Nanobody swaps against a PemK/MazF family toxin

The nanobody covered a patch of strands and an adjoining loop on a bacterial PemK/MazF family toxin from a type II toxin-antitoxin system, where hydrophobic side chains lay beside basic ones. Every structure and binding outcome here was computed, and none was measured.

Target: MSTLRAGDIVTIDFPGVKGIKRRPAIVVSSSTYHRHRPDVIVGIVTSQIQQATAPTDHLLKDWAEEGLHRPSAFRTFLATLPATVAIPIGHCSERDWQGIVGCLKKAIAGSGKADV

Starting nanobody: EVQLVESGGGLVQPGGSLRLSCAASGRISSIFIMAWYRQAPGKGRELVAGIFIDDYTDYADSVKGRFTISRDNAKNTLYLQMNSLRPEDTAVYYCAAALFLTTSIGLGDEGIYDYWGQGTLVTVSS

Co-folded model of the target and the binder:
């Protein structure tokens, strides 16, 4: 049973050269999803912020209060992972969560109509 | 399907440099992990370096400080800049790609990669 909530900042297992590393991520899946699956959907948090210039990128405004150690970005790089690998370390501020939701809407919730 | 083609291998003296390229037939900007592997004569294939979708990089200790992995999404090309080459760097170098993040195993598990190139030979010899 996952107690994780949308907007939670977690650490996840991440593959490294010397084995498993831990990296931050943000839970974007809803409680409805968590009630029916043993997984969470997360977006990777990156400190490589110089590249975070797309409309689907969000620079976290409140990263320190949110439990992160460095200026960080959400870039809509999503993954579905077992909930058991996600360890909560914080929660997004309201303004950062609104920014992330905006990114998700731009990246996923298109009109479904042909643009060309 | 992604096809990967390495180039840039050759003969170089110790202390020299080479840049390897890996041209991809598909868009690499959506590939979660790309990596360089190498296989020396008579040895198993070993991980050299990896790069993630967010440009985070990680390196084997034997090449750290000498090799740089990078990519150019506009050209759909992965690079390995190899400096201060040593005879023990002699190997066939392979490009590999994993479409999705796998969290329970390391980058050195060859099973996480969906696509492999054919390899390019690097010989470091006086």
């Amino acid at each position: 049973m996952s107690t994780l909530r949308a907007g939670d900042i977690v650490t996840i297992d991440f593959p490294g050269v010397k084995g498993i590393k831990r990296r931050p991520a943000i839970v974007v899946s809803s409680s409805t999803y968590h009630r029916h699956r043993p997984d969470v959907i997360v977006g990777i948090v990156t400190s490589q912020i110089q590249q975070a210039t797309a409309p689907t990128d969000h620079l976290l405004k409140d990263w320190a209060e949110e439990g992160l150690h460095r200026p960080s970005a959400f870039r809509t790089f999503l993954a579905t992972l077992p909930a058991t690998v996600a360890i909560p370390i914080g929660h997004c501020s309201e303004r950062d969560w609104q920014g992330i939701v905006g990114c998700l809407k731009k990246a996923i919730a298109g009109s479904g109509k042909a643009d060309v | 399907e992604v096809q990967l083609v390495e180039s840039g291998g050759g003969l170089v003296q110790p202390g020299g440099s080479l840049r390897l390229s890996c041209a991809a037939s598909g868009r690499i900007s959506s590939i979660f992990i790309m990596a360089w592997y190498r296989q020396a004569p008579g040895k198993g294939r070993e991980l050299v370096a990896g790069i993630f979708i967010d440009d985070y990089t990680d390196y084997a200790d034997s090449v750290k400080g000498r090799f740089t992995i990078s990519r150019d999404n506009a050209k759909n090309t992965l690079y390995l800049q190899m400096n201060s080459l040593r005879p023990e760097d002699t190997a066939v170098y392979y490009c590999a790609a994993a479409l999705f993040l796998t969290t329970s195993i390391g980058l050195g598990d060859e099973g996480i990669y969906d696509y492999w190139g054919q390899g390019t030979l690097v010989t470091v010899s006086s």

Numbering ran sequentially along each chain, without an antibody scheme. The starting nanobody was the first working design.

The first variant made the swap I53->F in CDR2, where isoleucine rested on target F77. It was predicted to weaken binding greatly. No reliable pose emerged, perhaps because the ring was hard to fit there.

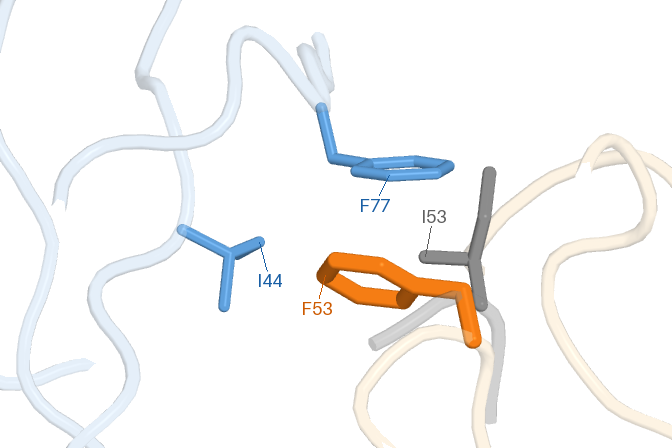
I53->F near target I44 and F77, with the old side chain gray, the new one orange and target residues blue. These views use one predicted model apiece and draw its polar contacts as dashes; the discussion ignores those that don't recur across predictions.

Next, I53->F was paired with L107->M in CDR3, where leucine lay along target P15, G16 and V17, hydrogen-bonding to G16 backbone to backbone. The pair was computed to be highly unfavorable. The pose was uncertain, and I53->F alone could have accounted for that.

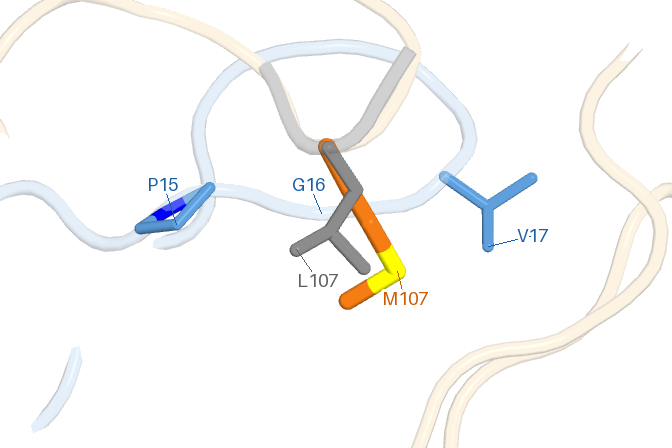
L107->M beside target P15, G16 and V17.

F52->L came with G106->Y. Binder F52 sat against target F14 and P15, while G106 grazed target P15, G16, G19 and I20. The modelled interface deteriorated sharply, leaving no dependable pose. Lost aromatic packing or crowding by tyrosine could have been responsible.

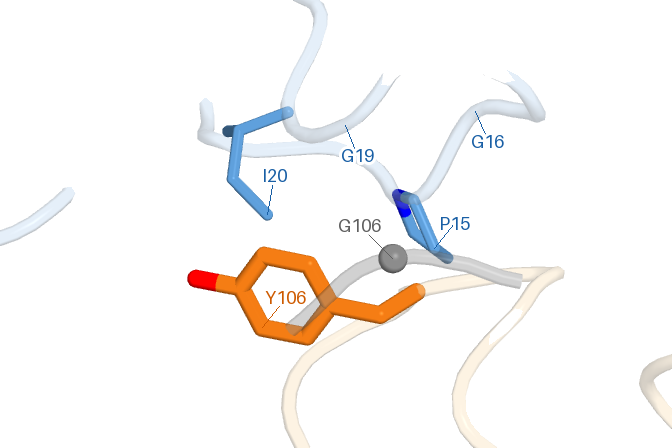
G106->Y, overlaid on the earlier pose, by target P15, G16, G19 and I20.

Another variant combined Y56->Q, at a tyrosine leaning on target R23, with S104->W, at a serine brushing target I20. It was expected to reduce affinity substantially. The binder could not be placed with confidence; tryptophan may have been too large, though neither swap was tested alone.

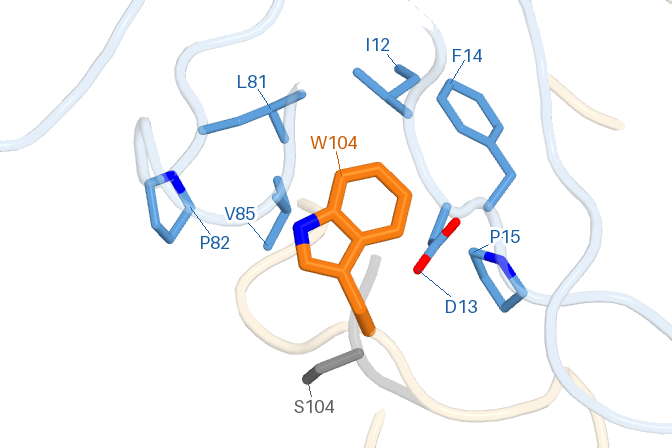
S104->W among target D13, F14, L81 and V85.

G108->L replaced a CDR3 glycine that had no lasting hold on the target. Binding was predicted to weaken markedly. With no trustworthy pose, contacts offered no explanation, but the loop may have needed glycine's backbone freedom.

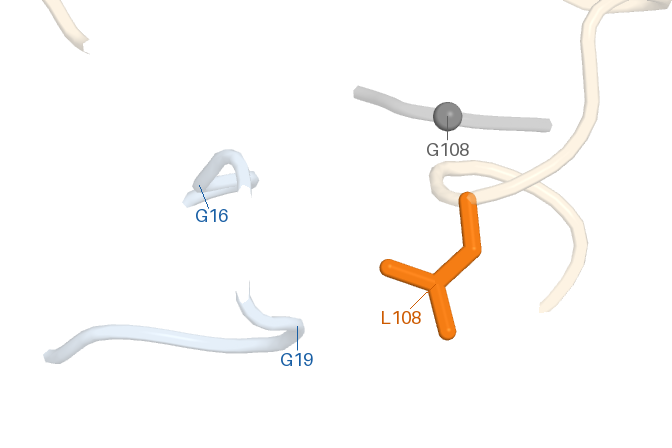
G108->L, overlaid on the earlier pose, near target G16 and G19.

F52->E put a carboxylate in place of the ring lying on target F14 and P15. This was computed to be strongly unfavorable, and no clear pose formed. In this sequence, the charge apparently could not make up for lost hydrophobic packing.

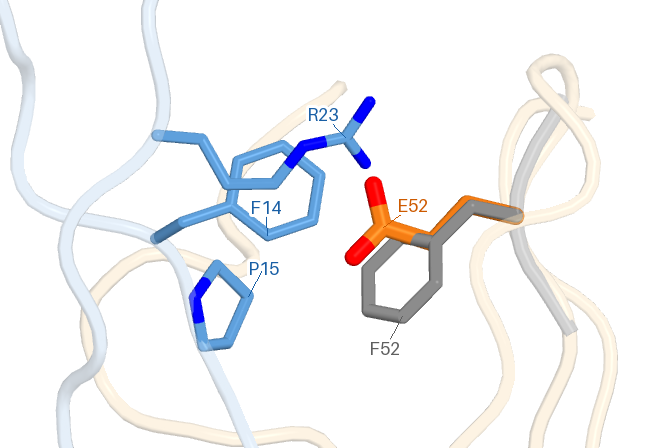
F52->E, overlaid on the earlier pose, near target F14, P15 and R23.

Y56->I, F100->R, G106->T and L107->M were then made together. Binder Y56 had touched target R23, F100 had no persistent partner, G106 skimmed the target loop, and L107 lay along it. The modelled interface improved, and this became the working design. I56 now met target Q48, T106 met target G19, M107 kept leucine's contacts, and R100 stayed unengaged. Binder I33 and D61 also gained packing on target P15 and K18, respectively. A closer fit around the loop probably helped, though no single swap could be credited.

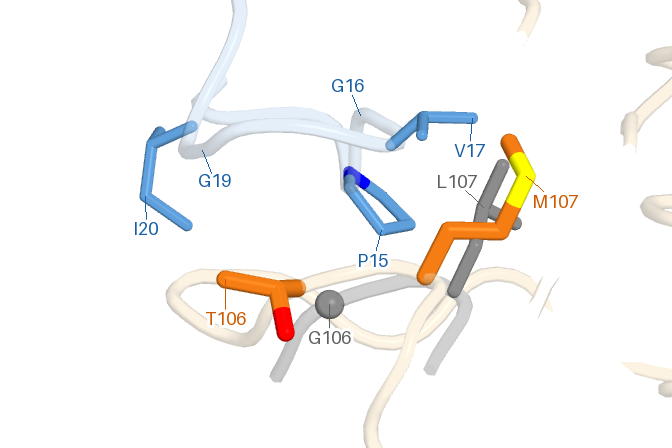
L107->M and G106->T along target P15, G16, V17, G19 and I20.

The next variant carried D58->N, S104->T, I105->G and M107->I. Binder D58 had a salt bridge to target K21 and a hydrogen bond to the target V17 backbone. S104 shared a backbone hydrogen bond with target D13, I105 grazed the region around target P15, and M107 covered target P15 through V17. The set was expected to reduce affinity. N58 kept only its packing on target V17, T104 lost the backbone bond, G105 made glancing contact, and I107 retained methionine's partners. Packing by binder I33, D61 and T103 also thinned. The lost polar bonds plausibly contributed.

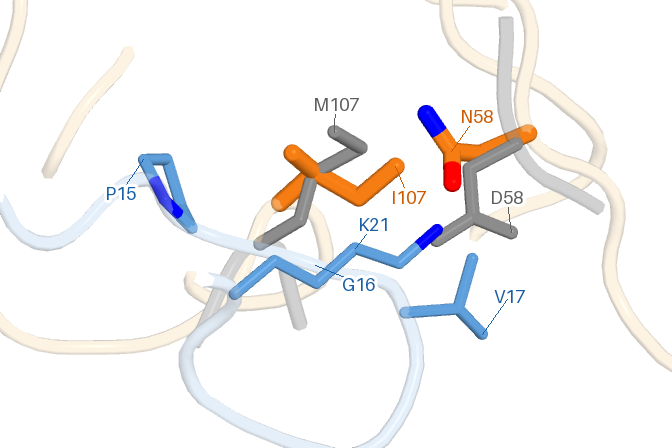
M107->I and D58->N with target P15, G16, V17 and K21.

I53->F was tried on the new working design, whose isoleucine still touched target F77. It was predicted to weaken binding. The ring reached target I44 as well as F77, but binder F32 and D54 lost touch with I44, and F32 shifted toward target F14, P15 and F77. The extra bulk seemed to displace its neighbors.

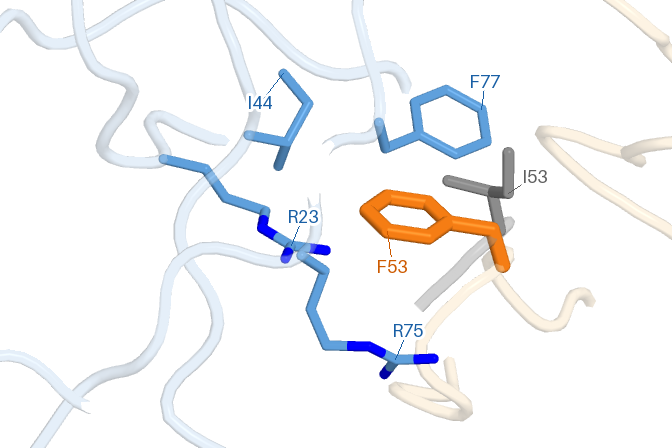
I53->F among target R23, I44, R75 and F77.

M107->I alone changed the residue spanning target P15, G16 and V17. The modelled interface deteriorated. Those contacts and the backbone bond survived, but binder I33 left target P15. A side chain branched close to the backbone may have suited this loop less than flexible methionine.

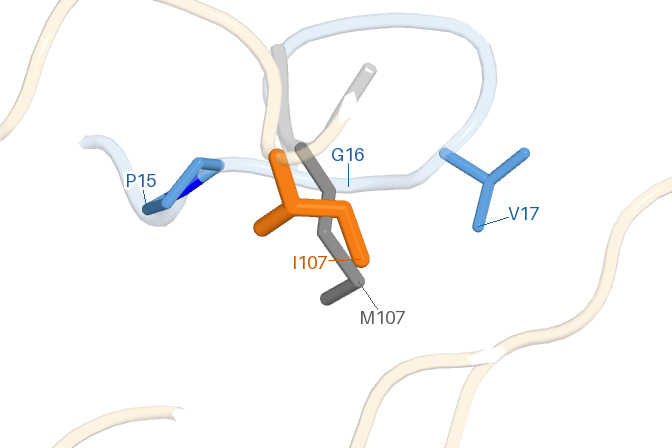
M107->I against target P15, G16 and V17.

I53->M and T103->N altered an isoleucine on target F77 and a threonine on target D13 and L81. Together they were expected to reduce affinity severely. No convincing pose remained, and either swap could have disturbed packing against the strands.

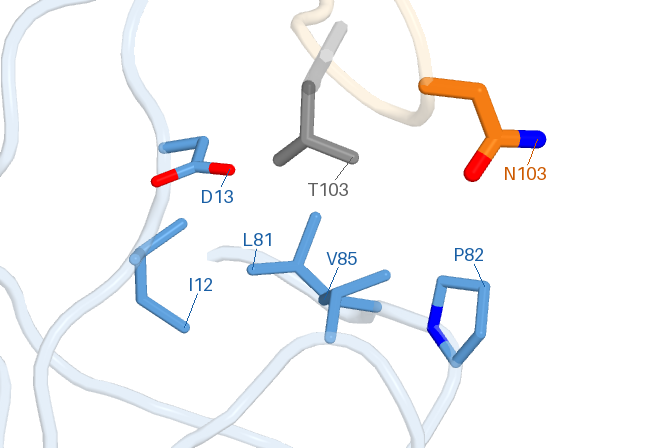
T103->N, overlaid on the earlier pose, near target D13, L81 and V85.

F52->P, I56->Y, Y59->N and S104->T followed. The old residues had touched target F14 and P15, Q48, V17 (faintly) and D13, respectively. The combination was computed to be very unfavorable, with the pose unresolved. Proline may have distorted CDR2, although its effect was not isolated.

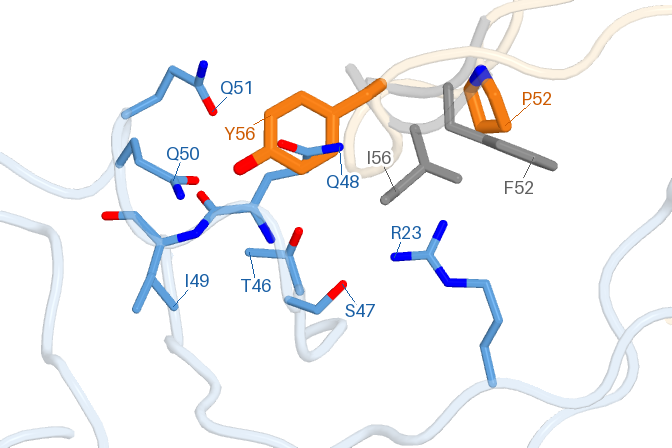
I56->Y and F52->P, overlaid on the earlier pose, near target R23, T46 and Q48.

I105->G removed a side chain that only skimmed target F14, P15, G16 and I20. Predicted binding was essentially unchanged, and the working design kept isoleucine. Glycine still brushed target P15 and I20, suggesting that the side chain had contributed little.

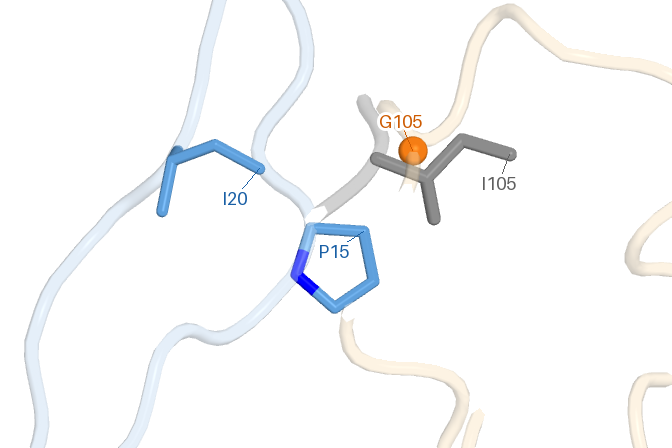
I105->G beside target P15 and I20.

D58->V replaced the aspartate bonded to target K21 and the V17 backbone. The modelled interface deteriorated badly. Valine still touched target V17 but made neither bond, while binder M107 lost packing on target G16 and V17, and D61 on target K18. The carboxylate probably anchored this loop against the binder.

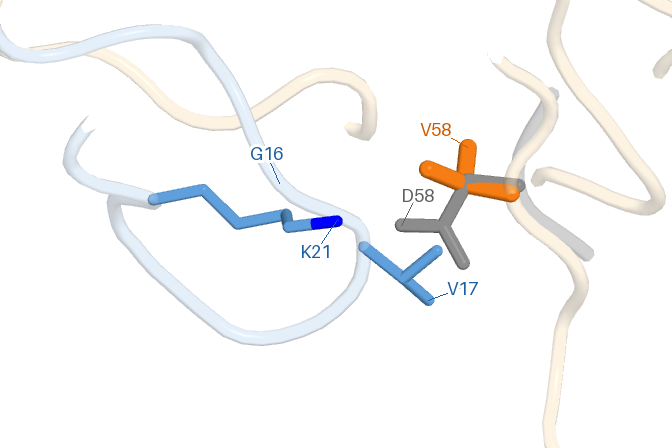
D58->V with target G16, V17 and K21.

I31->F, at a CDR1 position with no stable target contact, came with S104->G, whose backbone bonded to target D13. The pair was expected to enhance affinity and joined the working design. F31 remained unengaged and G104 kept the bond, so the contacts did not explain the gain.

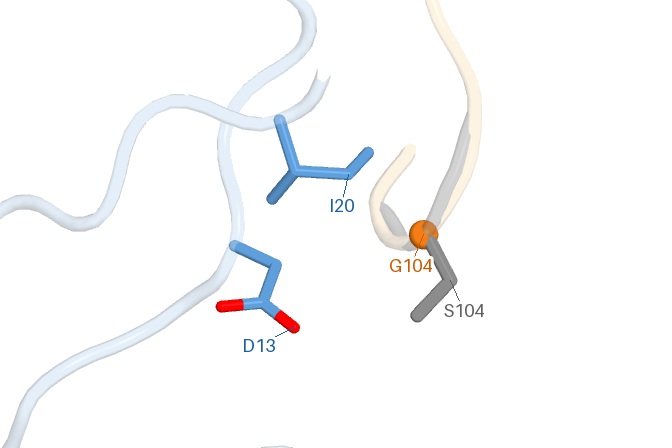
S104->G near target D13 and I20.

F52->E was then made in this background, where the ring still lay on target F14 and P15. It was predicted to strengthen binding and was kept. E52 retained contact with target F14 and formed salt bridges with target K21 and R23. Binder I33 reached target F14, while D58 gave up its bond to the target V17 backbone and paired with target K18, which also bonded to the binder Y59 backbone. The same swap had been strongly unfavorable in the starting model. The intervening swaps perhaps let glutamate reach the basic residues while binder I33 covered the hydrophobic ones.

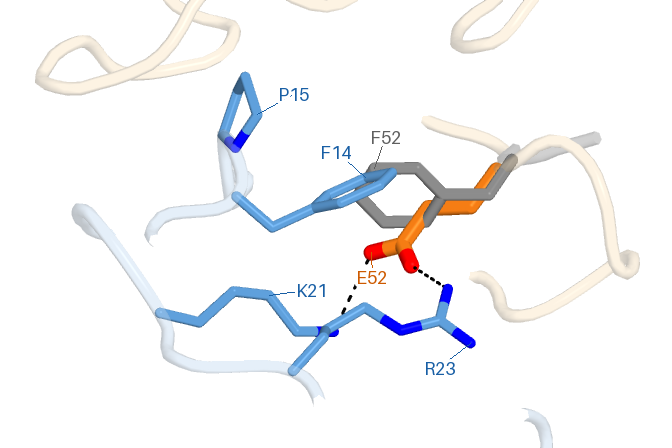
F52->E among target F14, P15, K21 and R23.

That variant was the best overall, with a confidently modelled interface and far better predicted binding than the start. It carried I31->F, F52->E, Y56->I, F100->R, S104->G, G106->T and L107->M.

Final nanobody: EVQLVESGGGLVQPGGSLRLSCAASGRISSFFIMAWYRQAPGKGRELVAGIEIDDITDYADSVKGRFTISRDNAKNTLYLQMNSLRPEDTAVYYCAAALRLTTGITMGDEGIYDYWGQGTLVTVSS

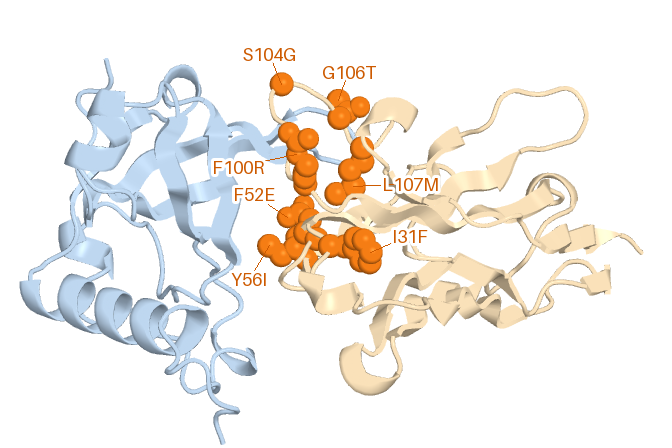
The whole final complex, with the target pale blue, the binder pale orange and changed side chains as orange spheres.

The predictions favored hydrophobic packing bordered by acidic side chains. Binder F32, I33 and L101 covered the area around target F14, I53 met target F77, and T103 met target D13, L81 and V85. Along the target loop, binder position 107 supplied packing and a backbone bond, with methionine preferred to isoleucine. Binder E52, D54, D58 and D61 answered the positive charges of target K18, K21 and R23, although glutamate at 52 was favored only after other swaps were in place.

The models argued against phenylalanine at binder position 53, loss of the carboxylate at 58 and leucine in place of G108. Large aromatics at binder positions 104 and 106 also looked risky, though they were tried only alongside other swaps.